# Nanobody substitutions against a CdiI immunity protein

The target is a CdiI immunity protein domain-containing protein from Erwiniaceae, and the sequence here may be one domain of it. The binding site is mostly helical and mixes charged and nonpolar side chains.

Target sequence: MDKININELDSMIYVYFGPNYTDFEPGHEIEPKIEAWLSWAGKGNKYALVDDIDLFLSECEDVEEDFAERYKGAFVPKLWGTTALEFLQLVRDRTVQSVKTL

Starting nanobody sequence: QVQLVESGGGLVQPGGSLRLSCAASGFNFKYLAMNWVRQPPGKGLEWVSDIEPNGGTTTYADSVEGRFTIIRDNDKKMVYLQMTSLKTEDTAVYYCARGFLSELRFKEIGGKVYEGQGTQVTVSS

The predicted pose of the binder on its target:
Amino acid sequence: MDKININELDSMIYVYFGPNYTDFEPGHEIEPKIEAWLSWAGKGNKYALVDDIDLFLSECEDVEEDFAERYKGAFVPKLWGTTALEFLQLVRDRTVQSVKTL
Amino acid sequence: QVQLVESGGGLVQPGGSLRLSCAASGFNFKYLAMNWVRQPPGKGLEWVSDIEPNGGTTTYADSVEGRFTIIRDNDKKMVYLQMTSLKTEDTAVYYCARGFLSELRFKEIGGKVYEGQGTQVTVSS
């Protein structure tokens, strides 16, 4: 898991859901933050994000444990009312929808 | 190791029907979008259809929409392509592919997106 290159996912999580999560979008709700990232992102960023989510989910042994290990100290999905799997699936779904409507 | 095994191809007459299968192993199948692509004789790869991980959203190339249906069974790790109203231009080797492609992105990728041997579909009078 720590060997995979998922830099786009790491960046999105750290910026919008990390310690300074109010910097780009106020509040503590997942969907507005996803929409803020989508508003910023170009087509290449969106493809990379979907690929990174797919790589993580394809390679993980336990989604919740592997996600928690990677993002410990930055993003705890339970504190946002979600799970790692539910979060990743929502982000992926919204991002796919975004590139298909371009 | 990742394996995708296509089957169910054959010789059919125009107007006929055929169901292709793709057996997947070696990865967390239920979390990935799946695709069918095809290679007609003497031509490059064409994207045919995709299906999202939960099976709720499917898309199709214009040339097959209304005639082909992509289906997945996450418990069995299978993807199917139900083909009806087959035409001679549907003659191709059919492959399944994993991950997000969409028709637009597929045209921008210049490489091999499949991992299996494919299954031959021949539509001929």
């Amino acid at each position: 898991m720590d060997k995979i290159n998922i830099n786009e996912l790491d960046s999105m999580i750290y910026v919008y859901f990390g310690p300074n999560y109010t910097d780009f979008e106020p509040g503590h709700e997942i969907e507005p933050k996803i929409e803020a990232w989508l508003s910023w992102a170009g087509k290449g960023n969106k493809y990379a994000l979907v690929d990174d989510i797919d790589l993580f989910l394809s390679e993980c042994e336990d989604v919740e444990e592997d996600f928690a290990e990677r993002y410990k100290g930055a993003f705890v999905p339970k504190l946002w009312g979600t799970t790692a799997l539910e979060f990743l699936q929502l982000v992926r779904d919204r991002t796919v929808q975004s590139v298909k409507t371009l | 190791q990742v394996q995708l095994v296509e089957s169910g191809g054959g010789l059919v007459q125009p107007g006929g029907s055929l169901r292709l299968s793709c057996a997947a192993s070696g990865f967390n199948f239920k979390y990935l979008a799946m695709n069918w692509v095809r290679q007609p004789p003497g031509k490059g790869l064409e994207w045919v259809s995709d299906i999202e991980p939960n099976g709720g959203t499917t898309t199709y190339a214009d040339s097959v929409e209304g005639r082909f249906t992509i289906i997945r069974d996450n418990d069995k790790k299978m993807v199917y392509l139900q083909m009806t109203s087959l035409k001679t231009e549907d003659t191709a080797v059919y492959y399944c592919a994993r991950g997000f492609l969409s028709e637009l992105r597929f045209k921008e990728i210049g490489g091999k997106v499949y991992e299996g041997q494919g299954t031959q579909v021949t539509v001929s009078s």

The site takes in target residues from two stretches, Lys43 to Ser58 and Gln89 to Leu102. Numbering runs sequentially along each chain, without an antibody scheme, and CDR1, CDR2 and CDR3 are the nanobody's binding loops. All structures and effects on binding are computed estimates that no experiment has tested.

Each round alters the reference, the best design so far, which is initially the starting nanobody.

## Round 1: leucine in place of Gly99

Binder Gly99, early in CDR3, only grazes target Asp54. What does leucine do here?

Result: The variant ranks far lower, with no reliable placement on the target. The loop may need glycine's small size or backbone freedom.

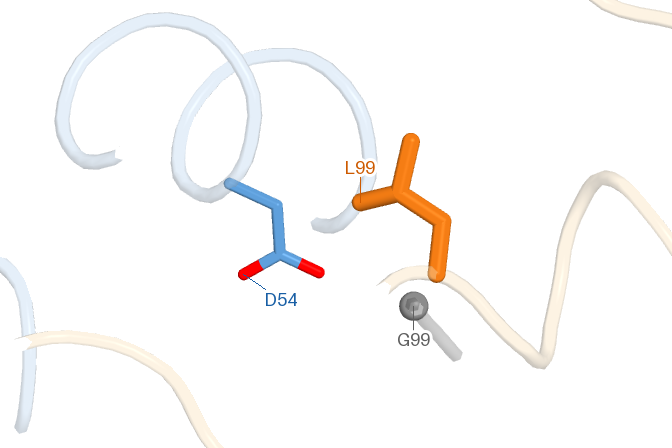
Leucine in place of binder Gly99 near target Asp54, with the old side chain gray, the new one orange and the target's residues blue. Here and below, any dashes link polar atoms that lie close in one sampled model; the description keeps to bonds found in a majority of the models.

## Round 2: methionine in place of Arg105

In CDR3, binder Arg105 rests against target Tyr47 and forms a salt bridge with target Asp51. How does methionine compare?

Result: Predicted affinity is much lower, and the bound arrangement is uncertain. Methionine is long enough for packing but uncharged, so losing the salt bridge is a likely cause.

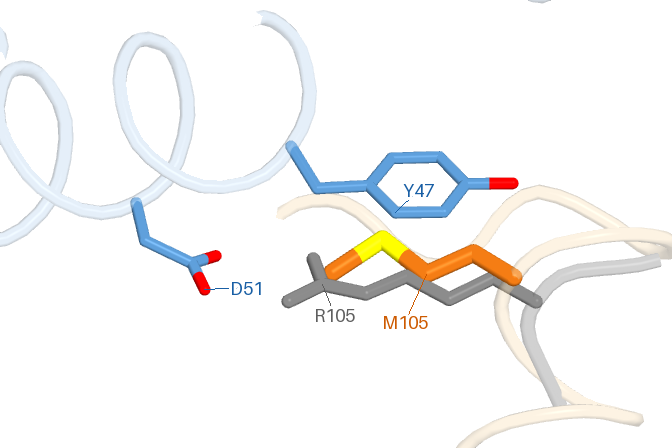
Methionine in place of binder Arg105, with target Tyr47 and Asp51.

## Round 3: serine in place of Ala33, leucine in place of Glu108

Binder Ala33 in CDR1 lightly brushes target Arg92, while binder Glu108 in CDR3 makes a salt bridge with target Lys43. What happens with serine and leucine, respectively?

Result: The pair ranks far lower and gives no dependable complex. Leucine cannot pair with lysine's charge, which may matter, but neither substitution is tested alone.

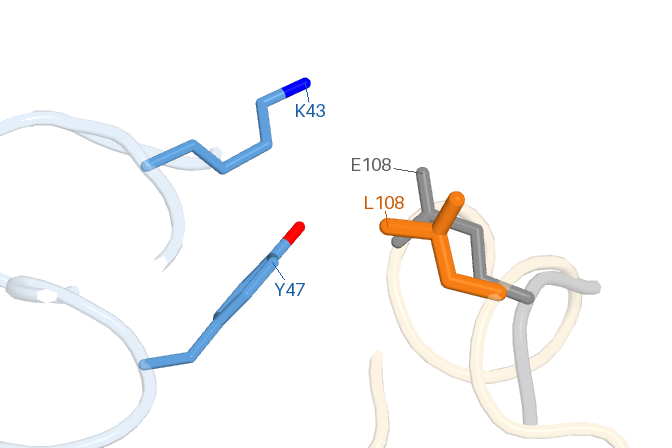
Leucine in place of binder Glu108, with target Lys43 and Tyr47.

## Round 4: serine in place of both Gly99 and Arg105

Binder Gly99 lies just within reach of target Asp54, and binder Arg105 engages target Tyr47 and Asp51. What if both become serine?

Result: Predicted affinity falls steeply, and no clear binding position emerges. Serine lacks arginine's reach and charge, though replacing the glycine could also contribute.

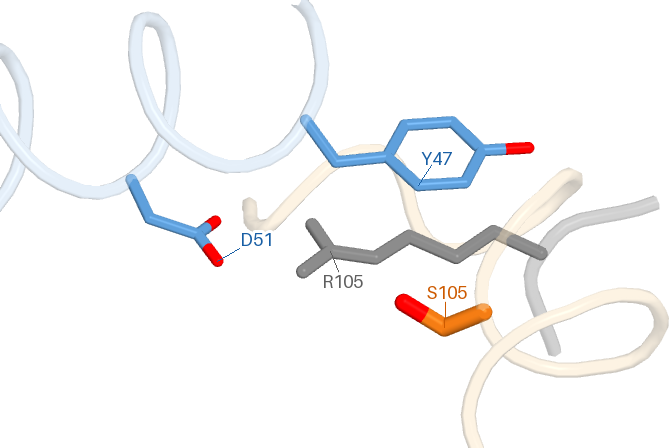
Serine in place of binder Arg105, with target Tyr47 and Asp51.

## Round 5: tryptophan in place of Asp50

Binder Asp50, at the base of CDR2, forms a salt bridge with target Lys100. How does tryptophan fare?

Result: It ranks far below the reference and cannot be placed with confidence. Removing lysine's acidic partner and adding a bulky ring are both plausible causes.

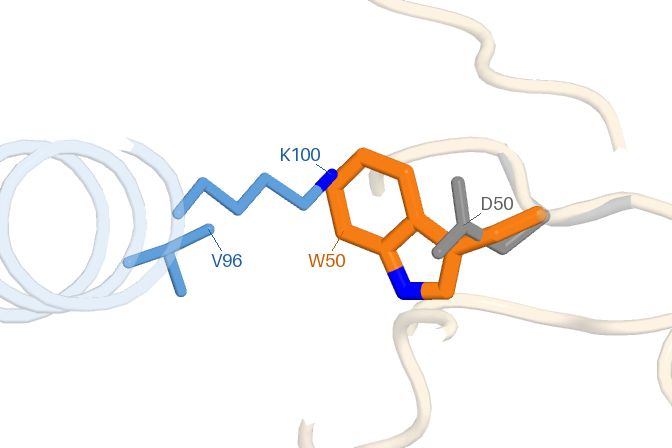
Tryptophan in place of binder Asp50, overlaid on the reference's pose, with target Val96 and Lys100.

## Round 6: asparagine in place of Arg105

Binder Arg105 contacts the ring of target Tyr47 and the charge of target Asp51. What does asparagine's polar amide do in this setting?

Result: Predicted affinity is far lower, without a trustworthy bound structure. Methionine, serine and asparagine all lack a positive charge, which suggests that the pairing with target Asp51 matters.

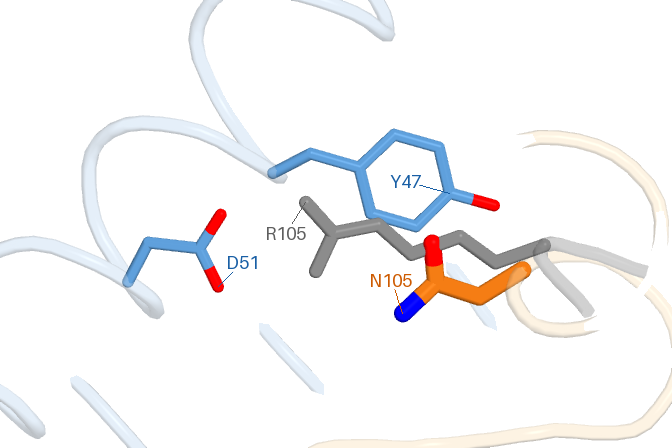
Asparagine in place of binder Arg105, with target Tyr47 and Asp51.

## Round 7: arginine in place of Glu52

Binder Glu52 in CDR2 makes a salt bridge with target Arg92. What follows when arginine reverses its charge?

Result: The design ranks much lower, and its position on the target is unresolved. An attraction to target Arg92 probably turns into repulsion. The starting nanobody is still the reference.

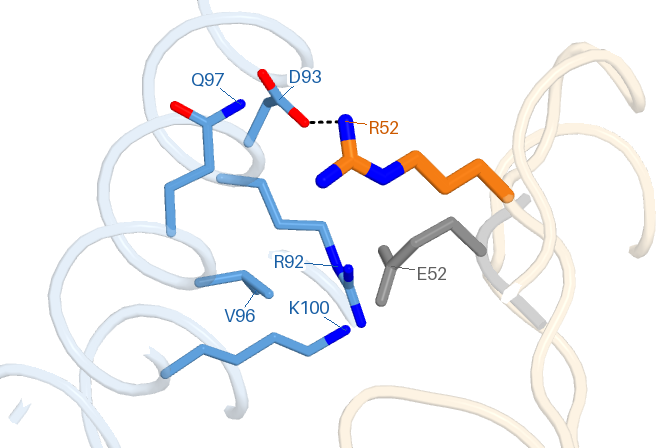
Arginine in place of binder Glu52, with target Arg92, Asp93, Val96, Gln97 and Lys100.

## Round 8: phenylalanine in place of Asn54

Binder Asn54 in CDR2 has no consistent contact with the target. What does phenylalanine change?

Result: The variant ranks higher and becomes the reference. The new ring lies against target Leu57 and Gln89, spanning both stretches of the site. It probably helps by covering surface that the small, polar asparagine leaves exposed.

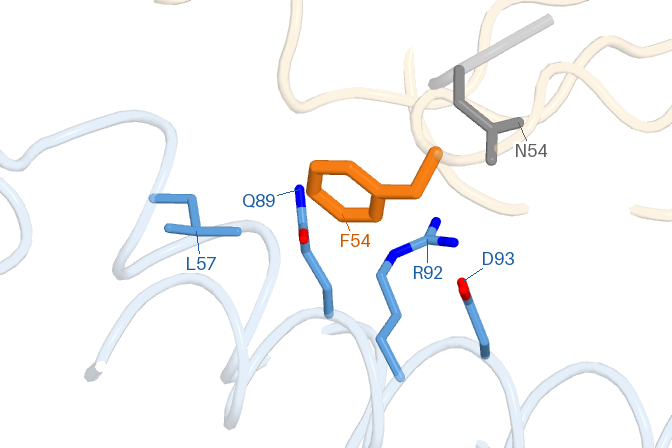
Phenylalanine in place of binder Asn54, with target Leu57, Gln89, Arg92 and Asp93.

## Round 9: asparagine in place of Tyr31

Binder Tyr31 in CDR1 sits against a nonpolar patch of target Leu57, Val63 and Leu85. How does the smaller asparagine compare?

Result: Predicted affinity is higher, and Asn31 joins Phe54 in the reference. Of that patch, asparagine touches only Leu57. Elsewhere, binder Glu52 now meets target Val96, binder Thr59 hydrogen-bonds to target Lys100, and binder Leu104 reaches target Leu102. Binder Asn28 loses its packing against target Ser58 and its hydrogen bonds to the backbone of target Ser58 and Cys60. Removing the large ring may let the nanobody settle toward the other end of the site.

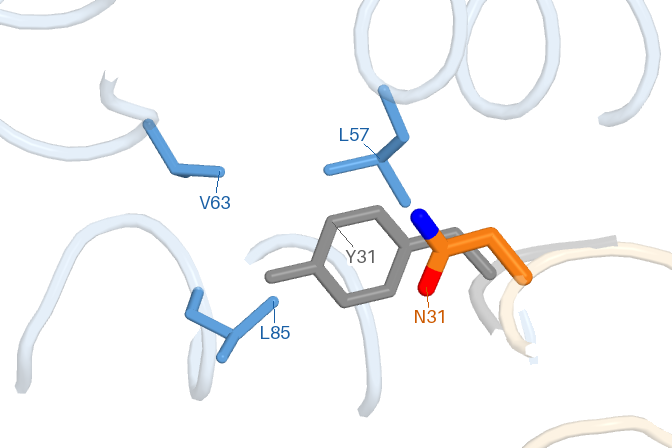
Asparagine in place of binder Tyr31, with target Leu57, Val63 and Leu85.

## Round 10: arginine in place of Pro53

Binder Pro53 in CDR2 rests against target Arg92. What is the effect of arginine here?

Result: This design ranks far lower, with no convincing placement. A long, positive side chain could both crowd and repel target Arg92.

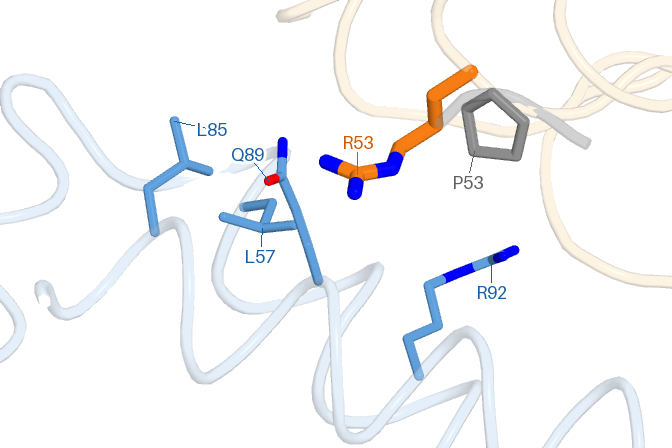
Arginine in place of binder Pro53, with target Leu57, Leu85, Gln89 and Arg92.

## Round 11: leucine in place of Phe54

In the current reference, binder Phe54 touches target Leu57, Gln89 and Arg92. How does leucine, also nonpolar, compare?

Result: Predicted affinity is lower, so phenylalanine stays. Leucine keeps only the contact with target Gln89, suggesting that the ring's breadth matters as well as its nonpolar character.

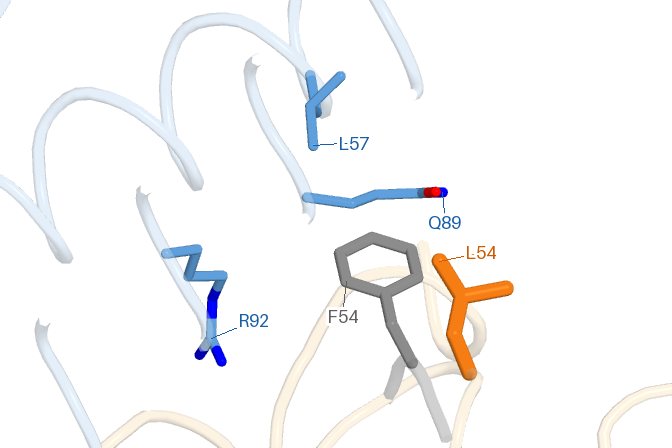
Leucine in place of binder Phe54, with target Leu57, Gln89 and Arg92.

## Round 12: tyrosine in place of Pro53

The compact ring of binder Pro53 contacts target Arg92. What happens with tyrosine?

Result: The variant ranks far lower. Tyrosine hydrogen-bonds to target Asp54 and Arg92 and packs against both, as well as target Leu57, while binder Asn28 regains packing with target Ser58. However, binder Leu32 loses its packing with target Asp54, and binder Glu52 loses a salt bridge that it makes to target Lys100 in the reference. The bulky ring may gain its contacts by displacing more valuable ones.

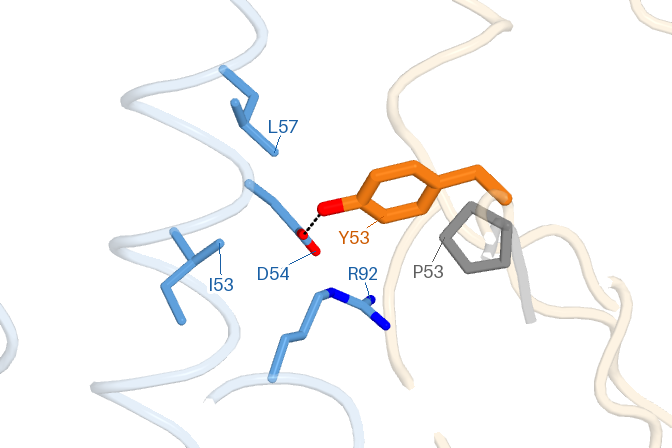
Tyrosine in place of binder Pro53, with target Ile53, Asp54, Leu57 and Arg92.

## Round 13: lysine in place of Gly55, aspartate in place of Glu108

Binder Gly55 in CDR2 makes no lasting target contact. Binder Glu108 packs and forms a salt bridge with target Lys43, and hydrogen-bonds to target Tyr47. What do lysine and aspartate, respectively, do together?

Result: The pair ranks higher, and both substitutions enter the reference. Binder Lys55 forms a salt bridge with target Asp93. Binder Asp108 keeps glutamate's salt bridge and hydrogen bond, while its packing shifts to target Tyr47. The added charge pair, the shorter acid or both may be responsible.

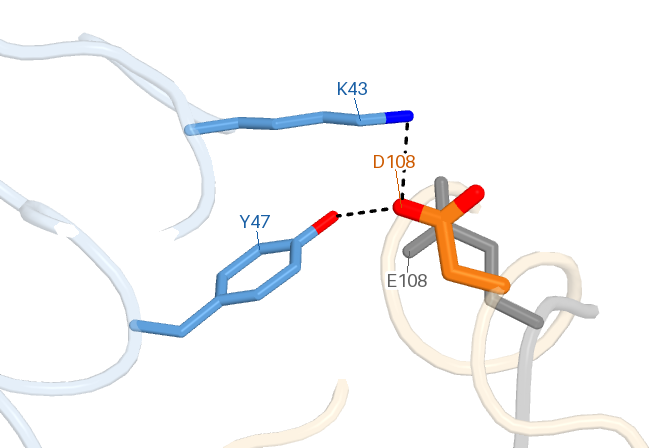
Aspartate in place of binder Glu108, with target Lys43 and Tyr47.

## Round 14: aspartate in place of Pro53

Binder Pro53 leans on the positively charged target Arg92. How does an acidic side chain fare?

Result: Predicted affinity is about the same, and the reference keeps proline. Aspartate finds no steady partner on the target. Binder Phe54 gains contact with target Asp93, while binder Glu52 loses its salt bridge to target Lys100, and these changes may offset each other. Compact size appears to matter more here than proline itself.

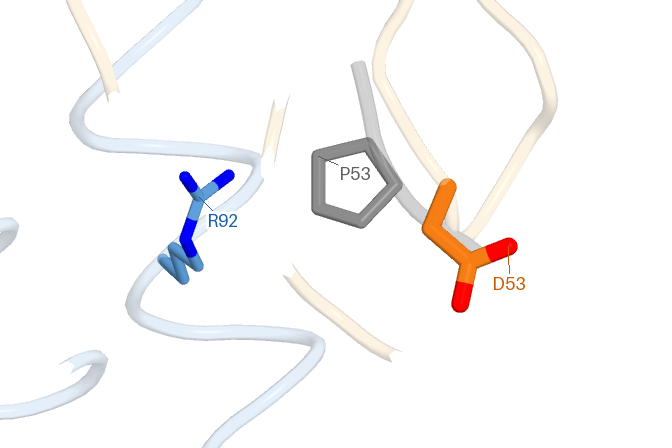
Aspartate in place of binder Pro53, with target Arg92.

## Round 15: isoleucine in place of Leu32, proline in place of Glu103

Binder Leu32 in CDR1 lies against target Asp54, whereas binder Glu103 in CDR3 has no regular target contact. What comes of isoleucine and proline, respectively?

Result: The design ranks lower and is set aside. Isoleucine only skims target Asp54, and proline gains no stable contact. Looser packing or a constrained CDR3 backbone could explain the drop, but the two cannot be separated.

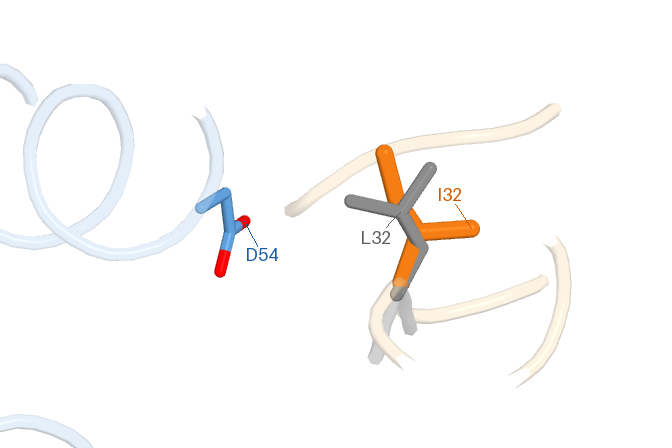
Isoleucine in place of binder Leu32, with target Asp54.

## Round 16: tryptophan in place of Asn28, leucine in place of Pro53

Binder Asn28 in CDR1 now makes only faint contact with target Leu57 and Ser58, and binder Pro53 sits against target Arg92. What do tryptophan and leucine, respectively, change?

Result: Predicted affinity is much lower, and neither substitution is kept. Tryptophan packs against target Ser58 and hydrogen-bonds to its backbone, and leucine still touches target Arg92. Binder Lys55, however, loses its salt bridge with target Asp93. Added bulk at either position may shift CDR2 relative to the target.

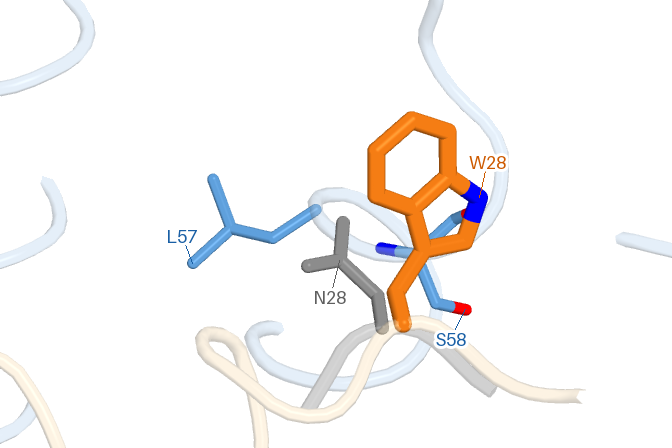
Tryptophan in place of binder Asn28, with target Leu57 and Ser58.

## The final design and what the target wants

The best design is the one from round 13, which ranks far higher than the start and has a confidently predicted interface. It carries asparagine in place of Tyr31, phenylalanine in place of Asn54, lysine in place of Gly55 and aspartate in place of Glu108.

Final nanobody sequence: QVQLVESGGGLVQPGGSLRLSCAASGFNFKNLAMNWVRQPPGKGLEWVSDIEPFKGTTTYADSVEGRFTIIRDNDKKMVYLQMTSLKTEDTAVYYCARGFLSELRFKDIGGKVYEGQGTQVTVSS

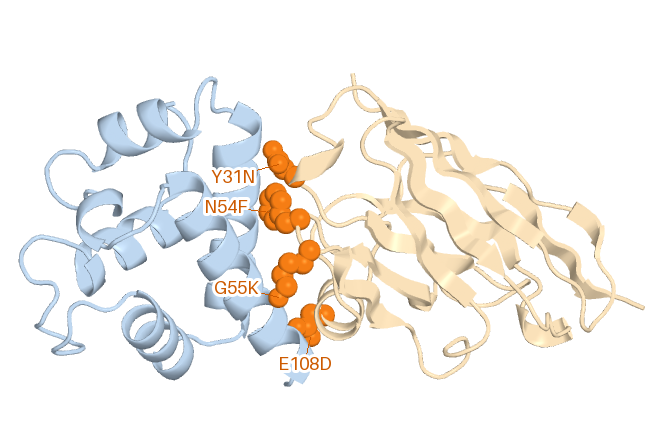
The whole final complex, with the target pale blue, the binder pale orange and the side chains that differ from the start as orange spheres.

The predictions favor complementary charges across the site. Acids at binder positions 50 and 52 meet target Lys100, and the one at 52 also pairs with target Arg92. Binder Arg105 pairs with target Asp51, and an acid at binder position 108 with target Lys43. Binder Lys55 adds a bridge to target Asp93, though its benefit is seen only together with binder Asp108.

For packing, the predictions favor an aromatic ring over leucine or asparagine at binder position 54, although in the final model it retains only its contact with target Gln89. They also favor asparagine over tyrosine at binder position 31, a compact residue at 53 and, tentatively, leucine at 32. Binder Phe100 covers target Tyr47, Val50, Val96 and Val99 in both the starting and final models, so it looks like a nonpolar anchor, but no round tests it.

The predictions argue against removing or reversing the paired charges, and against bulky side chains at binder positions 53 and 99. A substitution that adds contacts of its own can still lower predicted affinity, so each one needs to be judged across the whole interface.